Nanobody mutants against a UspA domain-containing protein from Actiniaria

The target is a UspA domain-containing protein from Actiniaria: MSEEPKKSRVVIAVDGSEHSDRAFDFYSKSMHRKDDEVLLIHANDFADRHTQEHHHNVATVESLDRWLERCTKESKKLLSSFEKKCKENKFNCKLFTKIGKPGEVICEFMEEKNADQIVLGCRGQDTLRRTLMGSVSDYCIRHATKPVTVVPPPNRESHGFINRANNAD
The starting binder is a nanobody, numbered sequentially along its chain: QVQLVESGGGLVQAGGSLRLSCTASGRTDDISEMAWFRQAPGKEREFLATVRVKKDTVYYMDSVKGRFTISRDKGKNTVYLQMDSLKPEDTAVYYCTAQDDGGELPYYWGQGTQVTVSS

The two are predicted to dock like this:
Amino acid sequence: MSEEPKKSRVVIAVDGSEHSDRAFDFYSKSMHRKDDEVLLIHANDFADRHTQEHHHNVATVESLDRWLERCTKESKKLLSSFEKKCKENKFNCKLFTKIGKPGEVICEFMEEKNADQIVLGCRGQDTLRRTLMGSVSDYCIRHATKPVTVVPPPNRESHGFINRANNAD
Amino acid sequence: QVQLVESGGGLVQAGGSLRLSCTASGRTDDISEMAWFRQAPGKEREFLATVRVKKDTVYYMDSVKGRFTISRDKGKNTVYLQMDSLKPEDTAVYYCTAQDDGGELPYYWGQGTQVTVSS
Repeated sequence: MSEEPKKSRVVIAVDGSEHSDRAFDFYSKSMHRKDDEVLLIHANDFADRHTQEHHHNVATVESLDRWLERCTKESKKLLSSFEKKCKENKFNCKLFTKIGKPGEVICEFMEEKNADQIVLGCRGQDTLRRTLMGSVSDYCIRHATKPVTVVPPPNRESHGFINRANNAD
Repeated sequence: QVQLVESGGGLVQAGGSLRLSCTASGRTDDISEMAWFRQAPGKEREFLATVRVKKDTVYYMDSVKGRFTISRDKGKNTVYLQMDSLKPEDTAVYYCTAQDDGGELPYYWGQGTQVTVSS
């Protein structure tokens, strides 16, 4: 069968936080080009979930199945919400989940799919303090072989450090 | 539909080695990734290692890095877990999983194989 002419293949990493919503919205409003292929990816870091589940007391044998069901349901729900946005905007999109540390997963996924760029939030669900950059975006900037767009949080005071330094010039 | 069958478990002395295998059958063409988990008695399940089928890229949890090796036999849809320098704390049921390219979490699981490491 015929191959589609290649436009931009854009990886958008999502994790259920407002930061990934904002990154998607920015791509949608300001970056999207006709015929782009949007590759939505959710990375499941089981190590982080194991730590959180340990605090809830030890699960039984049945918790393995329940844990898998919850992760699958949560990932489907998250990705479906972004798929709905894609359909409303008539974007071409595909949905993916992978196991592993998010930054490593996202960078490997980009190469595996021969994508052209990555779009993600400056912070993620694990970034709850005043920091300039979360660990996932930092990893992607340092390791990706293709352009990375990091979408910052809106004009909050922690973001203002950068703005104040620039304005002082 | 994909079925996964693990084998190779058993009883081994501390310091010994075992090689687990997991063979996928059924509709295997879309499998993009195969992985190993384990669950020790009374503990939460633990992710160990994964191999991505297209480039054979591997990833290990730090707890097993250097002692365990994941590998794959392309011709047989089989993934292996070579376990060296085994310790009593490696005693667990070991599970194989597979994920297809449709982007869902791994939803094909094997029945598990018991590994028991005696002191």
The structures and the binding outcomes described here are all computed, not measured, and any of them could be mistaken.

1. The first mutant carries L105S, in CDR3 of the starting nanobody. Leu105 rests against the target's Thr72 and Thr97. In the presence of L105S, predicted binding to the target appears diminished, so the starting design remains the best design so far. The model does not place Ser105 with confidence, so the contacts say little about the cause. One possible reason is that serine, being small and polar, gives up leucine's nonpolar surface.

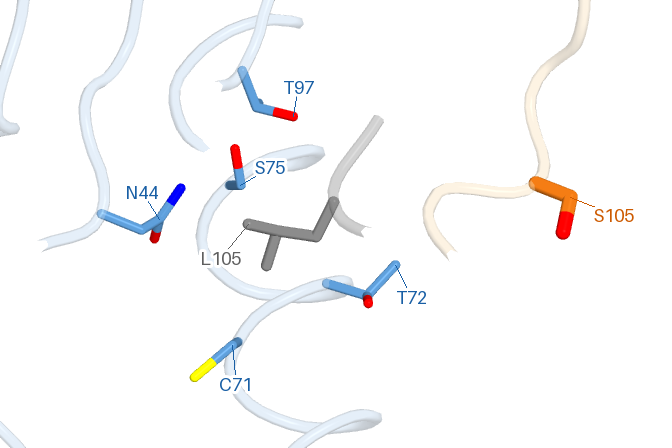
Close-up of L105S laid onto the earlier design's pose, with the old side chain in gray, the new one in orange and the target's Asn44, Cys71, Thr72, Ser75 and Thr97 in blue. Only one of the repeated predictions is pictured each time, with dashes for its possible hydrogen bonds; the text follows the consensus of the predictions, so the two can differ.

2. The next mutant combines E33Q in CDR1 with R52L in CDR2. Glu33 has only slight contact with the target's Lys98 and Ile99. Arg52 forms a salt bridge with the target's Glu108 and a side-chain hydrogen bond to the backbone of Ile99, but it also lies close to Lys98, which has the same charge. The double mutant's predicted affinity is much higher than the starting design's, and both mutations are carried forward. Gln33 now hydrogen-bonds to the backbone of Ile99 and packs against that residue, while Leu52 lies against Val105 and Glu108. Nearby, the binder's Lys54 gains a backbone hydrogen bond to Glu108. Leucine's nonpolar side chain probably suits Val105, but the two mutations arrive together and their shares cannot be separated.

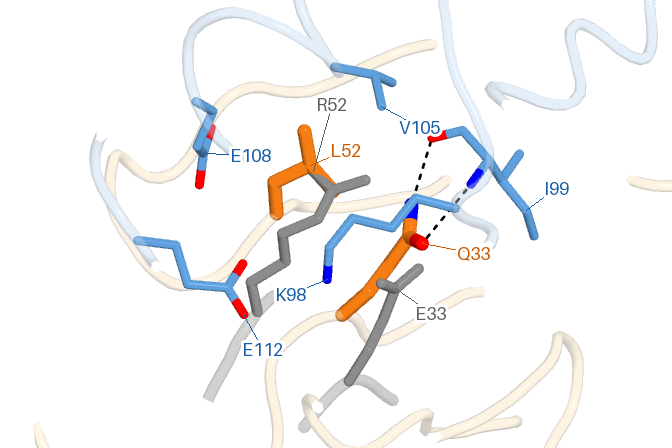
Close-up of R52L and E33Q with the target's Lys98, Ile99, Val105, Glu108 and Glu112.

3. E104P changes a CDR3 residue of the binder. Glu104 sits near the target's Lys76, with little direct contact. With proline there, predicted binding worsens, and the best design so far is kept. Pro104 makes only marginal contact with the target's Ser75, Leu79 and Thr97, and the binder's Lys54 loses its backbone hydrogen bond to Glu108. A likely reason is charge: proline has no negative group to offer Lys76.

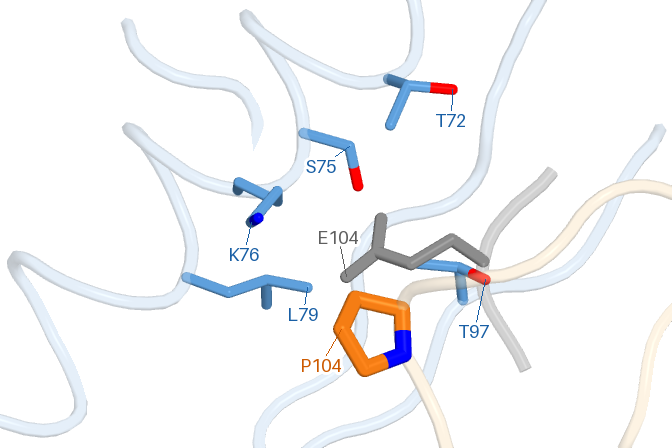
Close-up of E104P with the target's Thr72, Ser75, Lys76, Leu79 and Thr97.

4. Y59R falls in CDR2. Tyr59 hydrogen-bonds through its side chain to the target's Asp45 and to the backbone of Ala47, and it packs against Gly100 and Lys101. For engagement of the target, Y59R is predicted to be a large loss, and it is not kept. Arg59 instead forms salt bridges with the target's Glu104 and Glu108, the nanobody shifts on the surface, and Lys54 loses its contacts with Glu108. The new charge pairs apparently do not make up for the tyrosine, whose aromatic ring and hydroxyl arginine lacks.

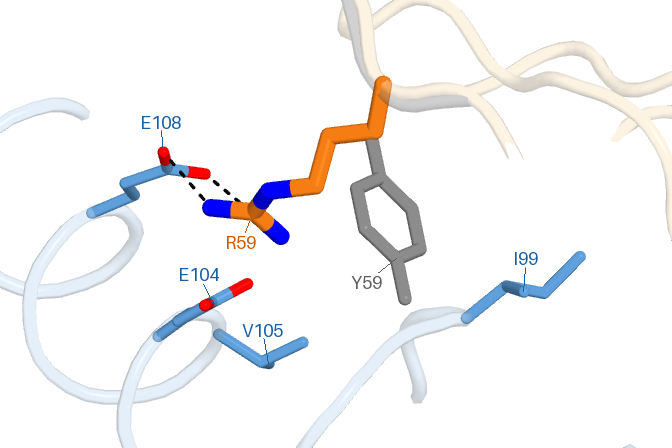
Close-up of Y59R, with the old binder laid onto the new pose, and the target's Ile99, Glu104, Val105 and Glu108.

5. P106I is in CDR3, where Pro106 packs against the target's Leu68. Its predicted effect on binding is strongly detrimental, so the proline stays. Ile106 only grazes the target's Thr72 and Lys76. The pose moves, and the binder's Leu52 and Lys54 lose contacts with Val105 and Glu108 respectively. Isoleucine is nonpolar too, so greasiness alone does not explain the result; proline's rigidity may matter here.

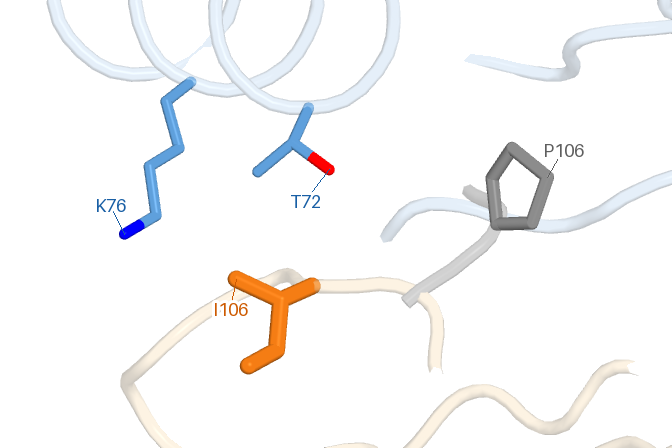
Close-up of P106I, with the old binder laid onto the new pose, and the target's Thr72 and Lys76.

6. Q99D is also in CDR3. The side chain of Gln99 hydrogen-bonds to the backbone of the target's Thr97. Once Q99D is introduced, the predicted interaction between binder and target strengthens, and this mutant becomes the best design so far. Asp99 loses that hydrogen bond and has only light contact with Lys98. The pose shifts: Tyr59 gains a hydrogen bond to the backbone of Phe46 and packing on Ile99, while the binder's Phe37 gives up contacts with Phe46, Trp67 and Ile99. The contacts are mixed, but a negative charge near Lys98 is a plausible source of the gain.

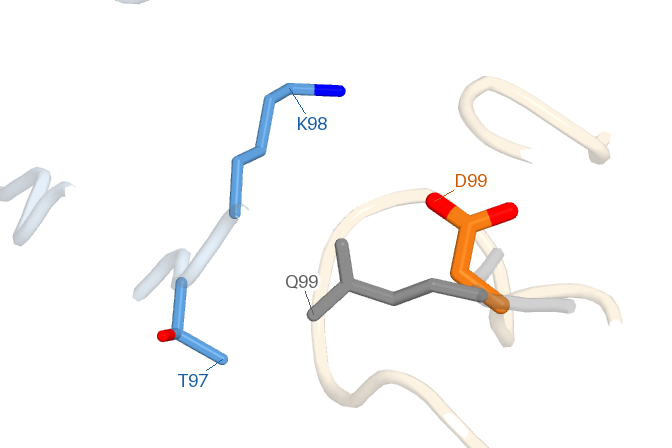
Close-up of Q99D with the target's Thr97 and Lys98.

7. T57I alters CDR2. Thr57 packs against the target's Glu104 and hydrogen-bonds to Glu108. In the presence of T57I, binding appears greatly diminished in the prediction, and threonine is retained. Ile57 still packs against Glu108 but cannot hydrogen-bond to it through its side chain, which may account for part of the loss. The pose also shifts, and Tyr59 loses its hydrogen bonds to the backbones of Phe46 and Ala47.

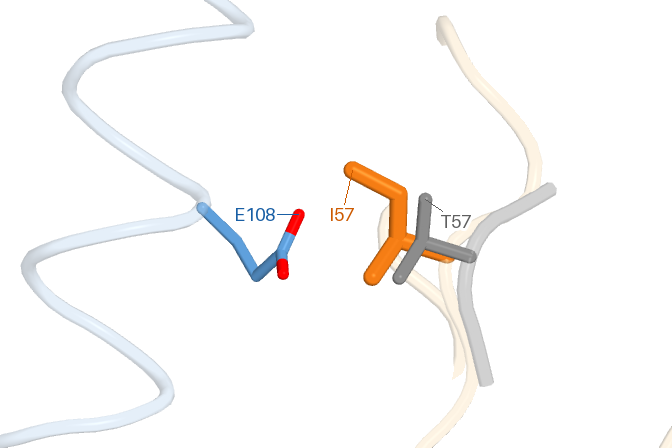
Close-up of T57I, with the old binder laid onto the new pose, and the target's Glu108.

8. G102L places a side chain where CDR3 had none. Gly102 forms a backbone-to-backbone hydrogen bond with the target's Thr97. The mutant's predicted affinity is far lower than that of the best design so far, which stands. Leu102 loses the hydrogen bond and has only faint contact with Leu95. The pose shifts, and although Phe37 regains packing on Phe46 and Ile99, Leu52 and Lys54 lose contacts on the target's helix. Leucine's bulk is the likely problem.

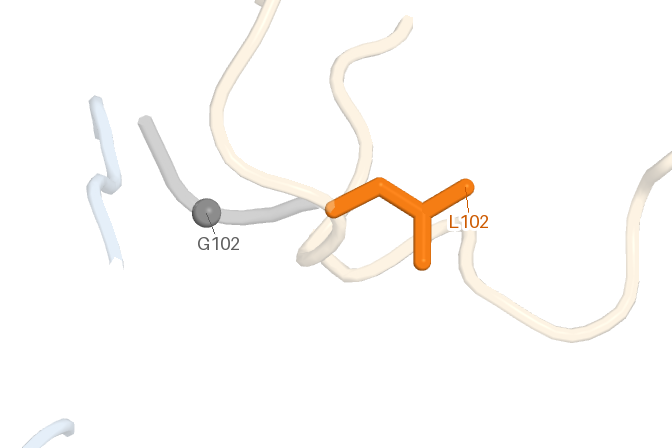
Close-up of G102L, with the old binder laid onto the new pose and no target residue close enough to be drawn.

9. L52P and T57E come together in CDR2. Leu52 packs against the target's Val105 and Glu108; Thr57 packs against Glu104 and hydrogen-bonds to Glu108. With both mutations present, predicted binding worsens sharply, and neither is kept. The model places neither new residue reliably, so the contacts do not explain the result. Glu57 would bring negative charge toward two target glutamates, a plausible penalty, but the pair does not show which mutation costs more.

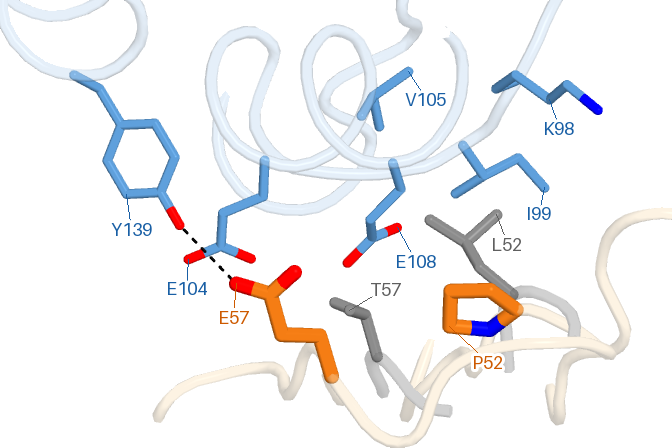
Close-up of T57E and L52P with the target's Lys98, Ile99, Glu104, Val105, Glu108 and Tyr139.

10. K55A in CDR2 is paired with G102K in CDR3. Lys55 makes a salt bridge with the target's Glu111 and a backbone hydrogen bond to Glu108, while Gly102 has its backbone hydrogen bond with Thr97. The predicted outcome for target engagement is a large loss, and the best design so far is unchanged. Ala55 keeps only slight contact with Glu108, Lys102 lies near Leu95 without settling on it, and the pose shifts. Losing the positive charge opposite Glu111 probably hurts, though the blame cannot be divided between the two mutations.

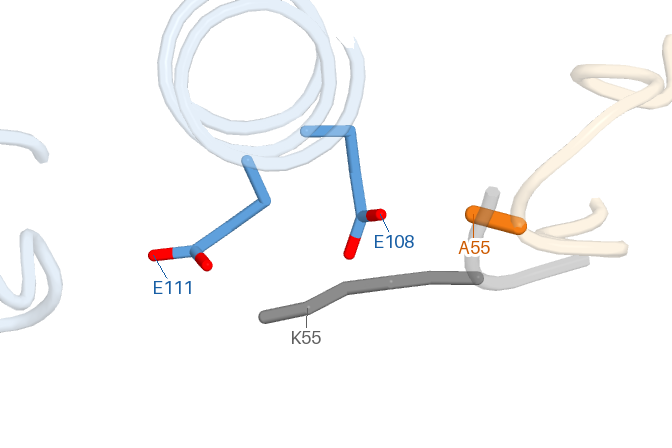
Close-up of K55A with the target's Glu108 and Glu111.

11. L105S returns, now in a binder that also carries E33Q, R52L and Q99D. Here Leu105 packs against the target's Ile99. The predicted effect on binding is favorable this time, and the mutant becomes the best design so far. The backbone of Ser105 makes two hydrogen bonds to Thr97, one of them to its backbone. The binder's Phe37 gains packing on Ile99, and Glu44 gains a side-chain hydrogen bond to the backbone of Trp67. A smaller side chain may let the loop sit closer to Thr97; the opposite result in the starting design suggests that this depends on the surrounding sequence.

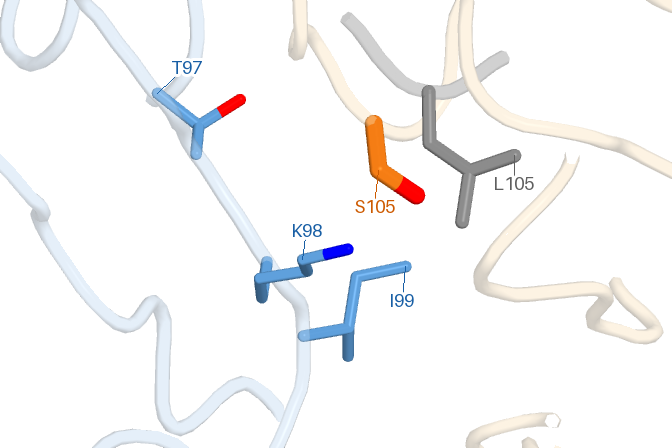
Close-up of L105S with the target's Thr97, Lys98 and Ile99.

12. E104G removes the CDR3 side chain that forms a salt bridge with the target's Lys76. Once E104G is introduced, the predicted interaction weakens greatly, and the glutamate is kept. Gly104 makes backbone hydrogen bonds to Lys76 and to the backbone of Leu95, but the binder's Gly103 and Ser105 lose their backbone-to-backbone hydrogen bonds with Thr97. As with proline at this position, the missing negative charge opposite Lys76 is the likely reason.

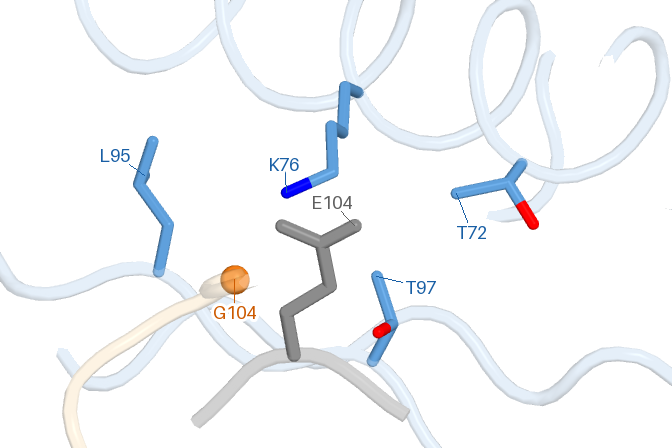
Close-up of E104G with the target's Thr72, Lys76, Leu95 and Thr97.

13. L52F and K54R enlarge two CDR2 side chains. Leu52 packs against the target's Val105 and Glu108; Lys54 packs against Glu108 and Glu112 and makes a backbone hydrogen bond to Glu108. In the presence of both mutations, predicted binding appears greatly diminished, and neither is carried forward. Yet Phe52 keeps the old contacts and adds Glu112, and Arg54 forms a salt bridge with Glu112. These local contacts do not explain the loss. The pose does shift, and the added bulk may be responsible, but the two mutations are not separated.

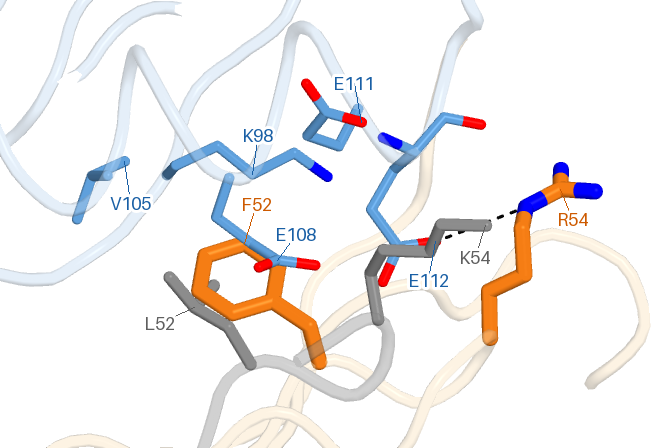
Close-up of L52F and K54R with the target's Lys98, Val105, Glu108, Glu111 and Glu112.

14. S105R returns to the CDR3 position whose backbone makes two hydrogen bonds to the target's Thr97. The mutant's affinity is predicted to be far lower than that of the best design so far, and serine remains. Arg105 finds no lasting contact with the target, and both hydrogen bonds disappear. Phe37 also loses Ile99, and Glu44 loses the backbone of Trp67. A long, charged side chain is probably too large for the place serine occupies.

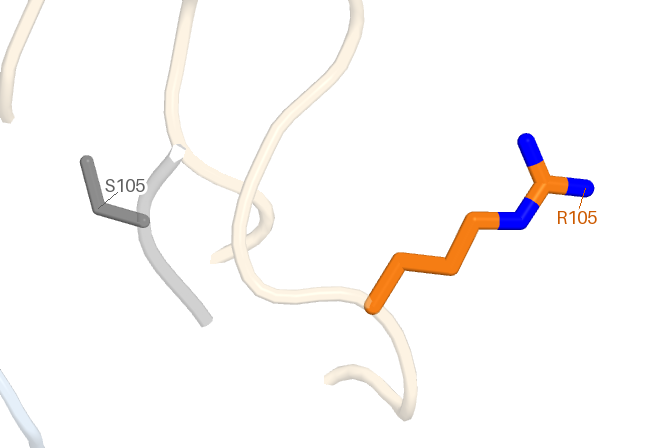
Close-up of S105R, with the old binder laid onto the new pose and no target residue close enough to be drawn.

15. T50V in CDR2 is combined with P106S in CDR3. Thr50 and Pro106 both pack against the target's Ile99. Predicted binding worsens greatly with the pair, and neither mutation is kept. Val50 still packs against Ile99, whereas Ser106 has only passing contact with Lys76. The pose shifts, and Lys54 loses its contacts with Glu108. Serine's smaller, more polar side chain is a poor replacement for proline beside Ile99, which may contribute, but the result belongs to the pair.

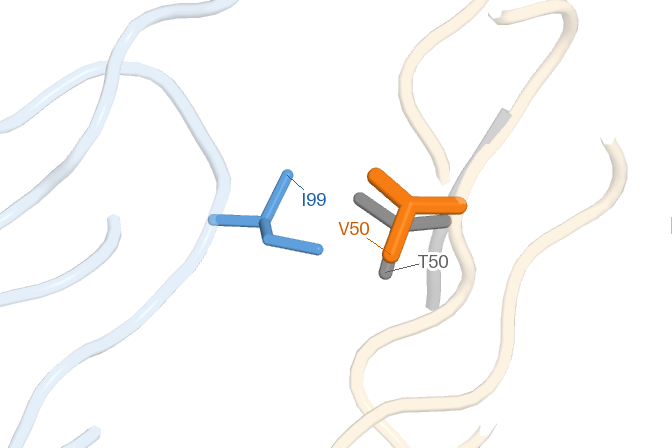
Close-up of T50V with the target's Ile99.

The best design overall is the mutant from paragraph 11, with E33Q, R52L, Q99D and L105S, and it is predicted to bind far better than the starting nanobody: QVQLVESGGGLVQAGGSLRLSCTASGRTDDISQMAWFRQAPGKEREFLATVLVKKDTVYYMDSVKGRFTISRDKGKNTVYLQMDSLKPEDTAVYYCTADDDGGESPYYWGQGTQVTVSS

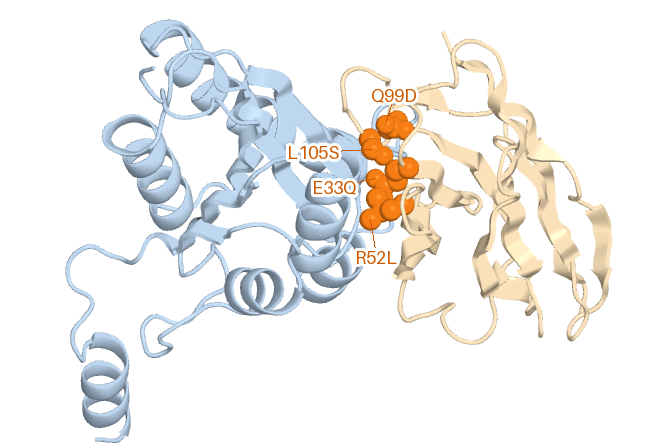
The whole final complex, with the target in pale blue, the binder in pale orange and the side chains that differ from the start shown as orange spheres.

What this target wants from a binder, as far as the predictions go, is a different chemistry on each part of its surface. Against the acidic helix containing Glu104, Glu108, Glu111 and Glu112, they favor a compact nonpolar residue at 52, lysines at 54 and 55, and a small hydroxyl residue at 57. Isoleucine at 57 is predicted to cost a great deal on its own; the evidence at 52, 54 and 55 comes from paired mutations and is less certain. Tyrosine at 59 is favored for its reach to Asp45, Ala47, Gly100 and Lys101, and arginine's salt bridges do not replace it.

Along the strand from Thr97 to Ile99, the predictions favor neutral glutamine at 33, though it was tested only alongside R52L, and aspartate at 99, near Lys98. CDR3 appears to need a glutamate at 104 facing Lys76, glycine at 102 and proline at 106. Serine at 105 is favored only in the improved background, where arginine fails.

What to avoid is bulk at 102 or 105, loss of the negative charge at 104, and added negative charge facing the acidic helix, though that last caution rests on a paired mutant. A new salt bridge is also no guarantee of a gain: several mutants form one and are still predicted to bind much worse.